# Designing a nanobody against a four helix bundle protein

The target is a four helix bundle protein from Gemmatimonadota, shown here as a sequence that may be one domain of it: MLPPVAPYERLAAWRLSYRLVLGVYDATDDFPKHELYGLTSQARRAAFSVVANIAEGSAKRGGPEFRRYLDVALGSITELEVALLLARDRRYLTVESWTALERLRNHAGAVLWRLYQAISRHGHQKP

The starting binder is a nanobody (VHH) of 113 residues: EVQLVESGGGVVQPGGSLRLSCVASRISLRIRGAAWYRQTPGNQRDWLATILYYDIIAYADSVKGRFTVSRDNAKNTVYLQMNSLRPEDTALYYCRDGRGRYWGQGTLVTVSS

Numbering is sequential along each chain and follows no antibody scheme. Nothing is measured in a lab: the structures and the effect of every replacement are computed.

The site is mostly helical. One stretch of the target supplies R19, L22 and the acidic D26 and D30. Another supplies E96, S97, R103 and a nonpolar patch of A100, L101 and L104. The nanobody meets the acidic residues with CDR1, CDR2 and CDR3, covers the patch with CDR2, and contacts E96 through its framework residues Y37 and W47.

Each round is compared with the parent sequence, the best design up to that point. Replacements always refer to the binder.

## 1. Y59D

Y59D makes for a binder predicted to be about as good as the parent sequence. This CDR2 residue hydrogen bonds to the target's R103 through its backbone, which aspartate does as well as tyrosine. The new negative charge forms no salt bridge with that arginine. The binder's A58 gains packing on the target's T99, but the replacement is not kept.

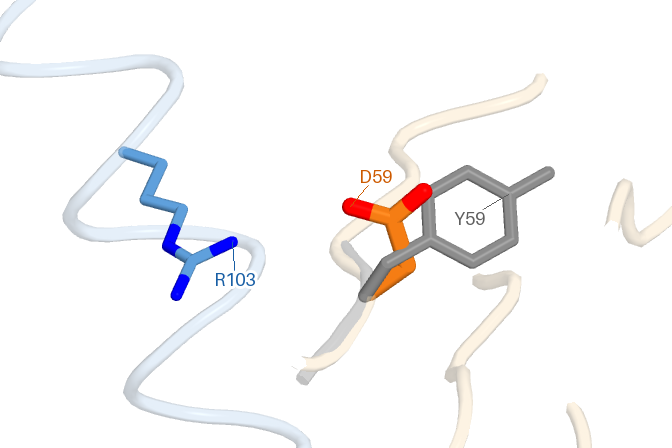
Y59D beside the target's R103, with the old side chain gray, the new one orange and target residues blue. The close-ups each come from a single predicted structure, whose polar contacts are dashed; some don't hold up in repeat predictions, and the text doesn't count them.

## 2. Y59E

Y59E appears inconsequential for predicted binding. Glutamate reaches one carbon farther than aspartate, yet the picture repeats: the backbone bond to the target's R103 stays, and the binder's A58 picks up the target's T99. The side chain here probably matters little, and the parent sequence stands.

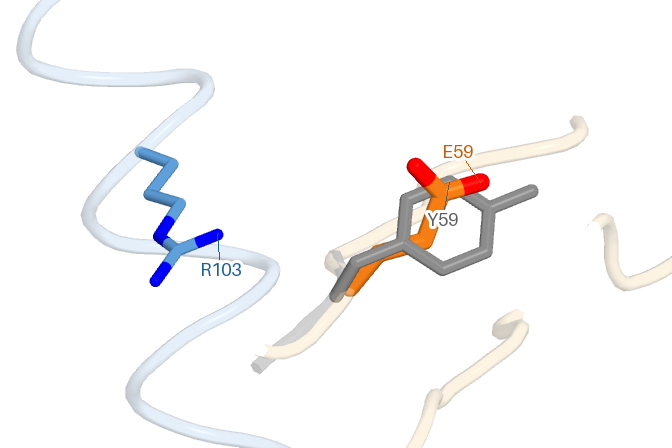
Y59E with the target's R103.

## 3. L52F

With L52F, the modelled association with the target deteriorates sharply. The CDR2 leucine packs against the target's S97, A100 and L101, while the phenylalanine variant cannot be placed reliably on the target. Both side chains are hydrophobic, so the likely problem is shape, with a rigid ring fitting poorly where a branched chain sits well. Leucine stays.

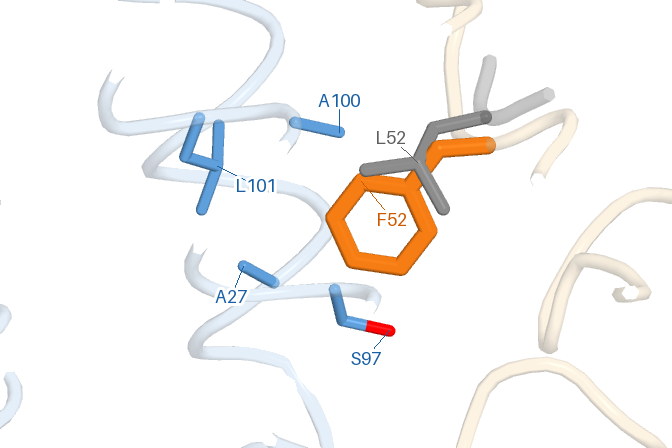
L52F among the target's A27, S97, A100 and L101.

## 4. R32K

The R32K variant's predicted affinity increases. In CDR1, arginine and lysine each form a salt bridge with the target's D30, so the contacts do not explain the gain. Lysine's smaller charged group may simply be easier to accommodate. This variant becomes the parent sequence.

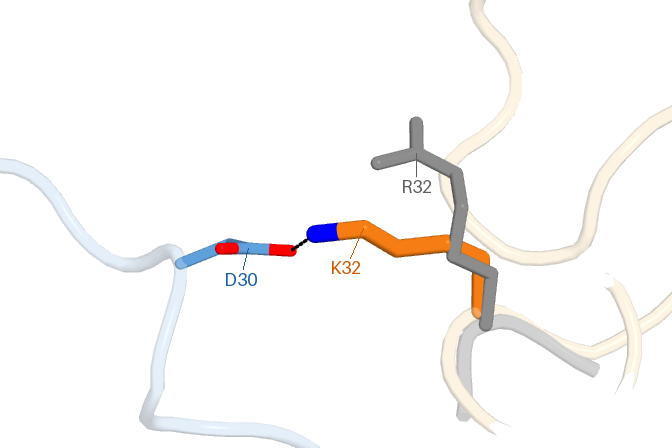
R32K with the target's D30.

## 5. R99K

For R99K, the computed verdict is detrimental. This CDR3 arginine forms salt bridges with the target's D26 and D30, packs on D30 and hydrogen bonds to the backbone of D26. Lysine keeps everything except the D26 salt bridge. Arginine's broad guanidinium group can probably span two carboxylates better than a single amino group can, and it is retained.

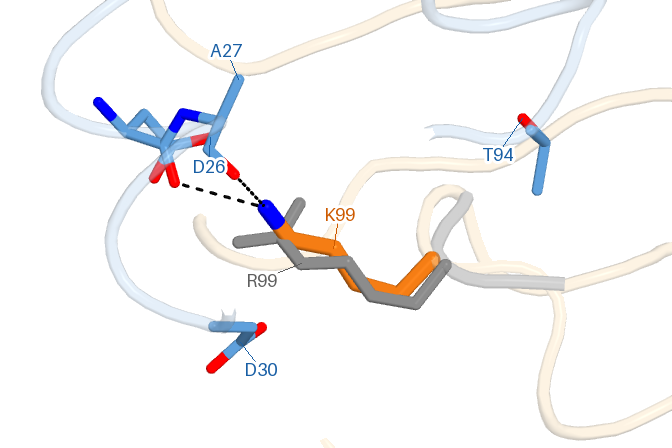
R99K near the target's D26, A27, D30 and T94.

## 6. G100I

G100I makes for a much worse binder in the prediction. The CDR3 glycine only grazes T94, in a loop of the target, whereas isoleucine packs against it. That added contact does not explain the loss. The binder's loop may need glycine's backbone freedom or lack room for a branched side chain. The replacement is dropped.

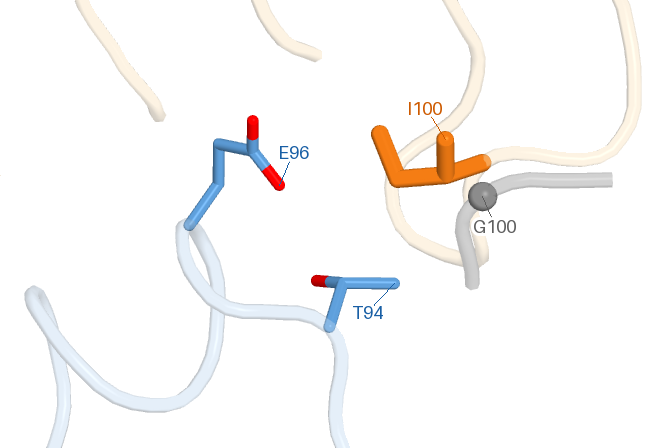
G100I beside the target's T94 and E96.

## 7. R99Y

R99Y appears strongly detrimental to predicted binding. The variant has no dependable bound structure to compare with arginine's grip on the target's D26 and D30. Tyrosine can donate a hydrogen bond but has no positive charge, and its ring is plausibly a poor match for this acidic surface. Arginine remains.

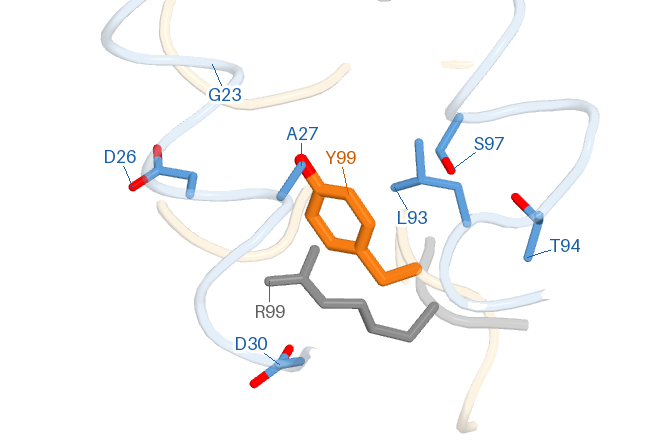
R99Y with nearby target residues, including D26, D30, T94 and S97.

## 8. T50F

With T50F, the modelled association seems to deteriorate severely. The CDR2 threonine lies in faint contact with the target's E96 and A100, and with phenylalanine the complex becomes uncertain. A light contact need not mean spare room: the gap may be far too narrow for a ring. The parent sequence is unchanged.

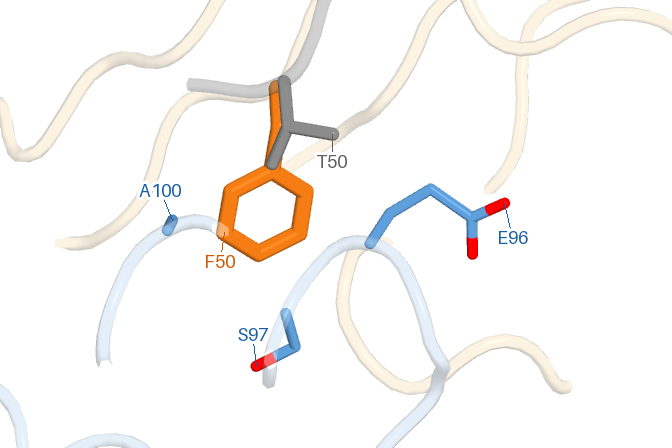
T50F facing the target's E96, S97 and A100.

## 9. L52P

The L52P variant's predicted affinity falls steeply. No trustworthy arrangement replaces the one in which leucine rests on the target's S97, A100 and L101. Proline is shorter, constrains the backbone and lacks an amide hydrogen, so it may distort CDR2 as well as lose packing. Together with round 3, this suggests a need for leucine's particular shape, and leucine is kept.

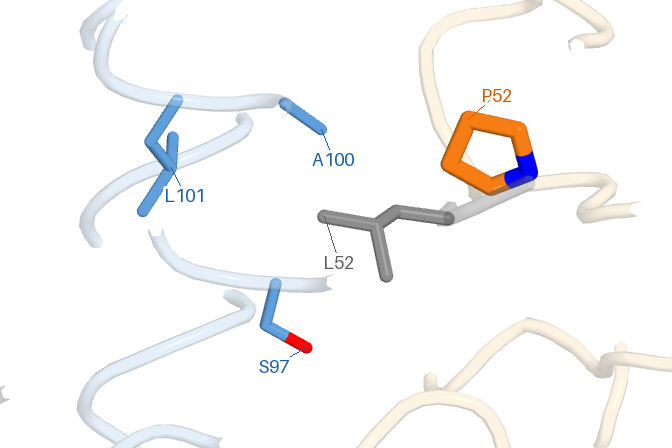
L52P with the target's S97, A100 and L101.

## 10. G98A

For G98A, the computed verdict is inconsequential. The backbone of this CDR3 residue hydrogen bonds to the target's S97 with or without the added methyl group, although the binder's L52 stops packing on S97. A small side chain seems to be tolerated here, but alanine is not carried forward.

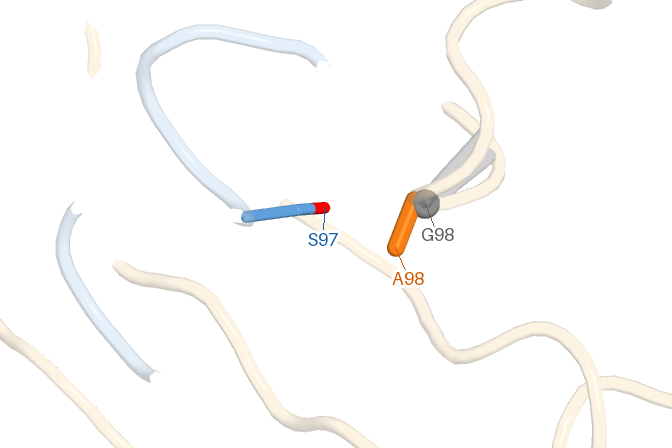
G98A beside the target's S97.

## 11. K32N

K32N is expected to make for a worse binder. Lysine's salt bridge with the target's D30 gives way to a glancing contact from the shorter, neutral asparagine. Since arginine also makes that bridge, the position appears to benefit from a positive charge with enough reach. Lysine stays.

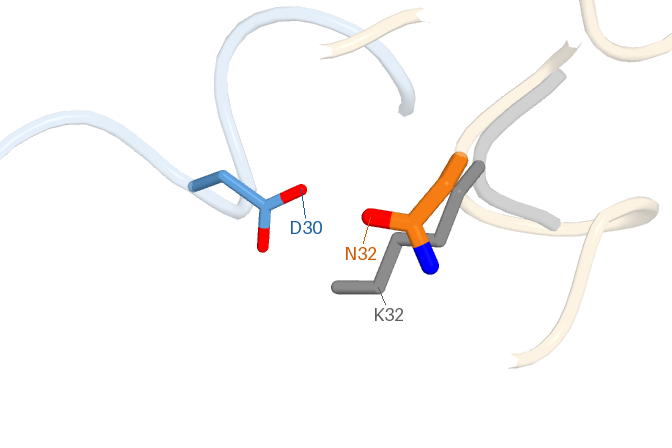
K32N with the target's D30.

## 12. R99N

R99N appears highly detrimental to modelled binding. Asparagine offers a hydrogen bond to the target's D30, but loses both salt bridges, the packing and the bond to the target's D26 backbone. At this position lysine costs something and both neutral residues cost much more, which suggests that charge matters most and arginine's geometry adds to it. The replacement is discarded.

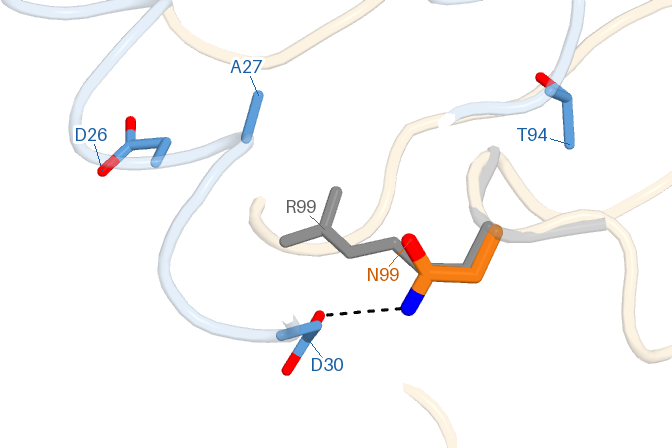
R99N near the target's D26, A27, D30 and T94.

## 13. Y53R

With Y53R, the predicted association seems to improve. The CDR2 tyrosine packs against the target's D26 without complementing its charge. Arginine preserves the packing and adds a salt bridge to the same residue, the likely source of the gain. The parent sequence now carries R32K and Y53R.

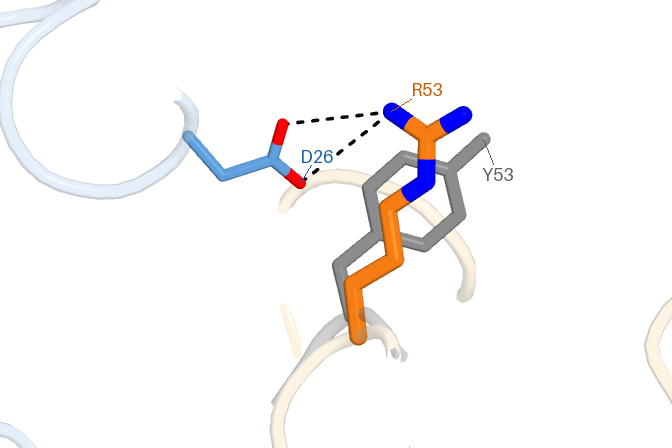
Y53R with the target's D26.

## 14. T50S, I56V and R101H

The variant with T50S, I56V and R101H has a greatly decreased predicted affinity. In the parent sequence, T50 brushes the target's E96, S97 and A100, while I56 in CDR2 packs on its A100, L101 and L104. The binder's R101, in CDR3, has no lasting target contact.

The variant yields no convincing complex. Both CDR2 replacements remove a carbon, which could loosen the fit over the nonpolar patch, but the three effects cannot be separated. None is kept.

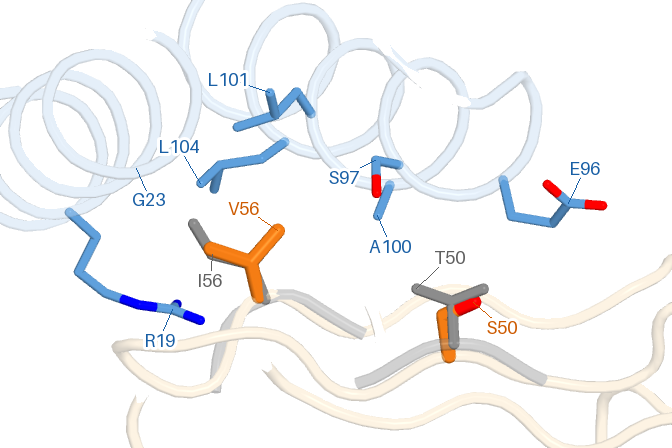
I56V and T50S with surrounding target residues, including E96, S97, A100, L101 and L104.

## 15. L52F, A58K and G98L

For L52F, A58K and G98L together, the computed verdict is strongly detrimental. Beforehand, L52 packs on the target's S97 and A100, A58 in CDR2 packs on its T99, A100 and R103, and the binder's G98 backbone bonds to S97. Afterwards the binder's placement is unreliable.

All three add bulk, and the lysine could bring a positive charge near the target's R103. However, L52F alone causes a large loss in round 3, so this result says little about the other two. The parent sequence stands.

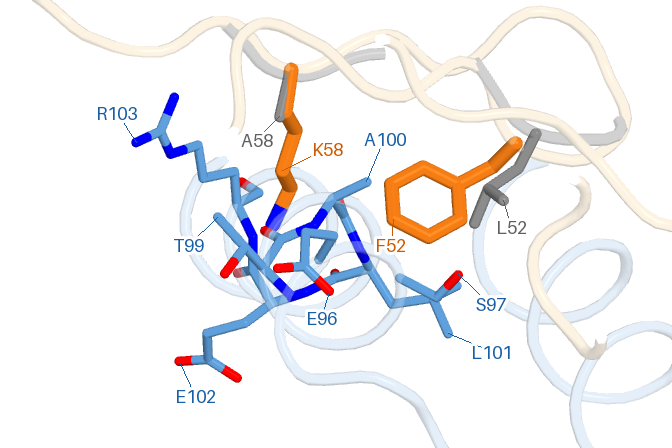
L52F and A58K, with the variant laid onto the earlier design's pose, near target residues including S97, T99, A100, L101 and R103.

## 16. I57L

I57L makes for an essentially unchanged binder in the prediction. This CDR2 isoleucine skims the target's A100, and leucine skims both A100 and R103. Neither isomer packs firmly, which probably explains why moving the branch point matters so little. Isoleucine remains.

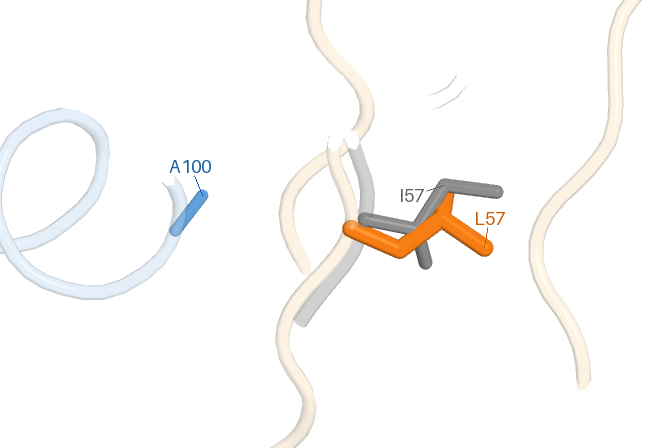
I57L beside the target's A100.

## 17. S28D, L29Y and G98S

Together, S28D, L29Y and G98S appear beneficial to predicted binding. The two CDR1 positions have no persistent target contact before or after. At the binder's position 98, the backbone hydrogen bond to the target's S97 gives way to slight contact with T94 and S97.

Other contacts shift too. The binder's K32 now packs on the target's D26 and bonds to its backbone, while the binder's R99 loses its bond to that backbone. The binder's A35 gains packing on the target's E96, and its A58 and Y59 lose their packing and hydrogen bond, respectively, with the target's R103.

This suggests a small reseating of the nanobody, perhaps through a change in loop shape. No single replacement can be credited, and all three enter the parent sequence.

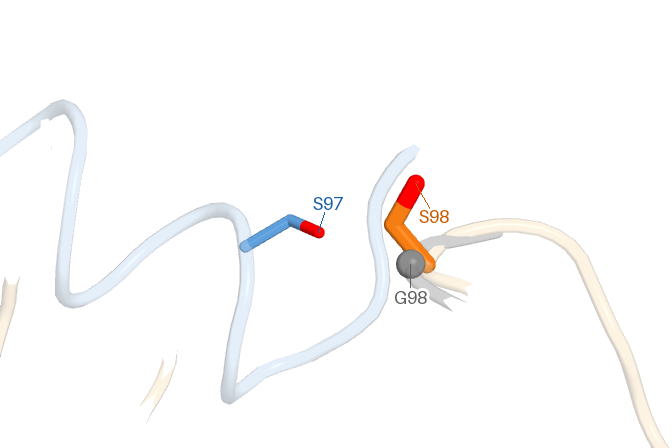
G98S with the target's S97.

## 18. D55Q

With D55Q, the modelled association seems to hold. This CDR2 residue hydrogen bonds to the target's R19 through its backbone, and glutamine preserves the bond. Aspartate makes no salt bridge with R19, so its charge is probably contributing little. The replacement is not adopted.

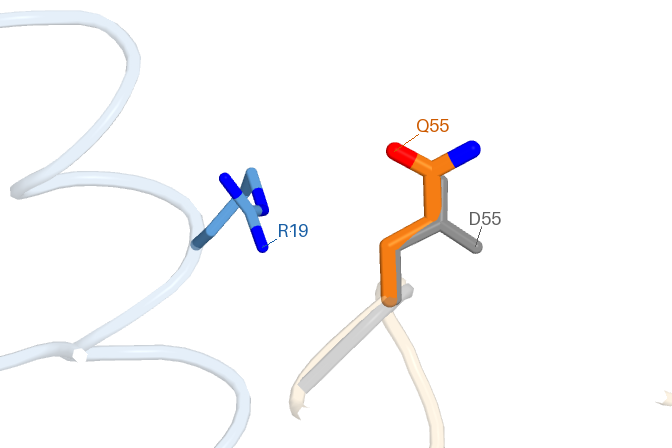
D55Q beside the target's R19.

## The resulting design

The best design is the one from round 17, carrying S28D, L29Y, R32K, Y53R and G98S. It is predicted to bind far better than the starting nanobody, with a confidently modelled interface.

Its sequence is: EVQLVESGGGVVQPGGSLRLSCVASRIDYRIKGAAWYRQTPGNQRDWLATILRYDIIAYADSVKGRFTVSRDNAKNTVYLQMNSLRPEDTALYYCRDSRGRYWGQGTLVTVSS

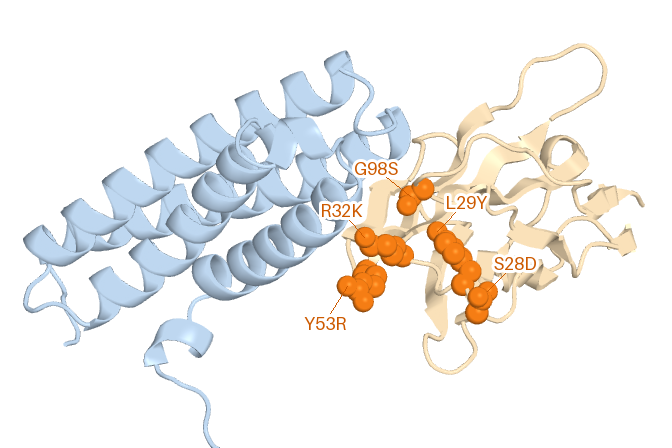
The whole final complex, with the target pale blue, the binder pale orange and side chains that differ from the start as orange spheres.

## What the target wants from a binder

The predictions favor long, positively charged side chains facing the target's acidic cluster. In the final model, the binder's K32 forms salt bridges with the target's D29 and D30, R53 with D26, and R99 with D30. The choice between basic residues depends on position: lysine fares better at 32 and arginine at 99.

Over the target's A100, L101 and L104, the predictions favor retaining the closely fitted aliphatic side chains of the binder's L52 and I56, flanked by the small T50 and A58. The evidence is most direct for L52, since I56 and A58 change only in combinations. The binder's A35, Y37 and W47 pack around the target's E96, with Y37 adding a hydrogen bond, and the binder's Y54 lies on the target's L22, G23 and D26. These four binder positions are never varied.

Side chains seem to matter less where the binder contacts the target's R19 and R103 through its backbone, and the replacements tried at binder positions 55, 57 and 59 change little. Small residues are tolerated at binder position 98. What the predictions advise against in the binder is losing the positive charge at 32 or 99, putting phenylalanine at 50 or 52, introducing proline at 52, or replacing G100 with a bulky residue such as isoleucine.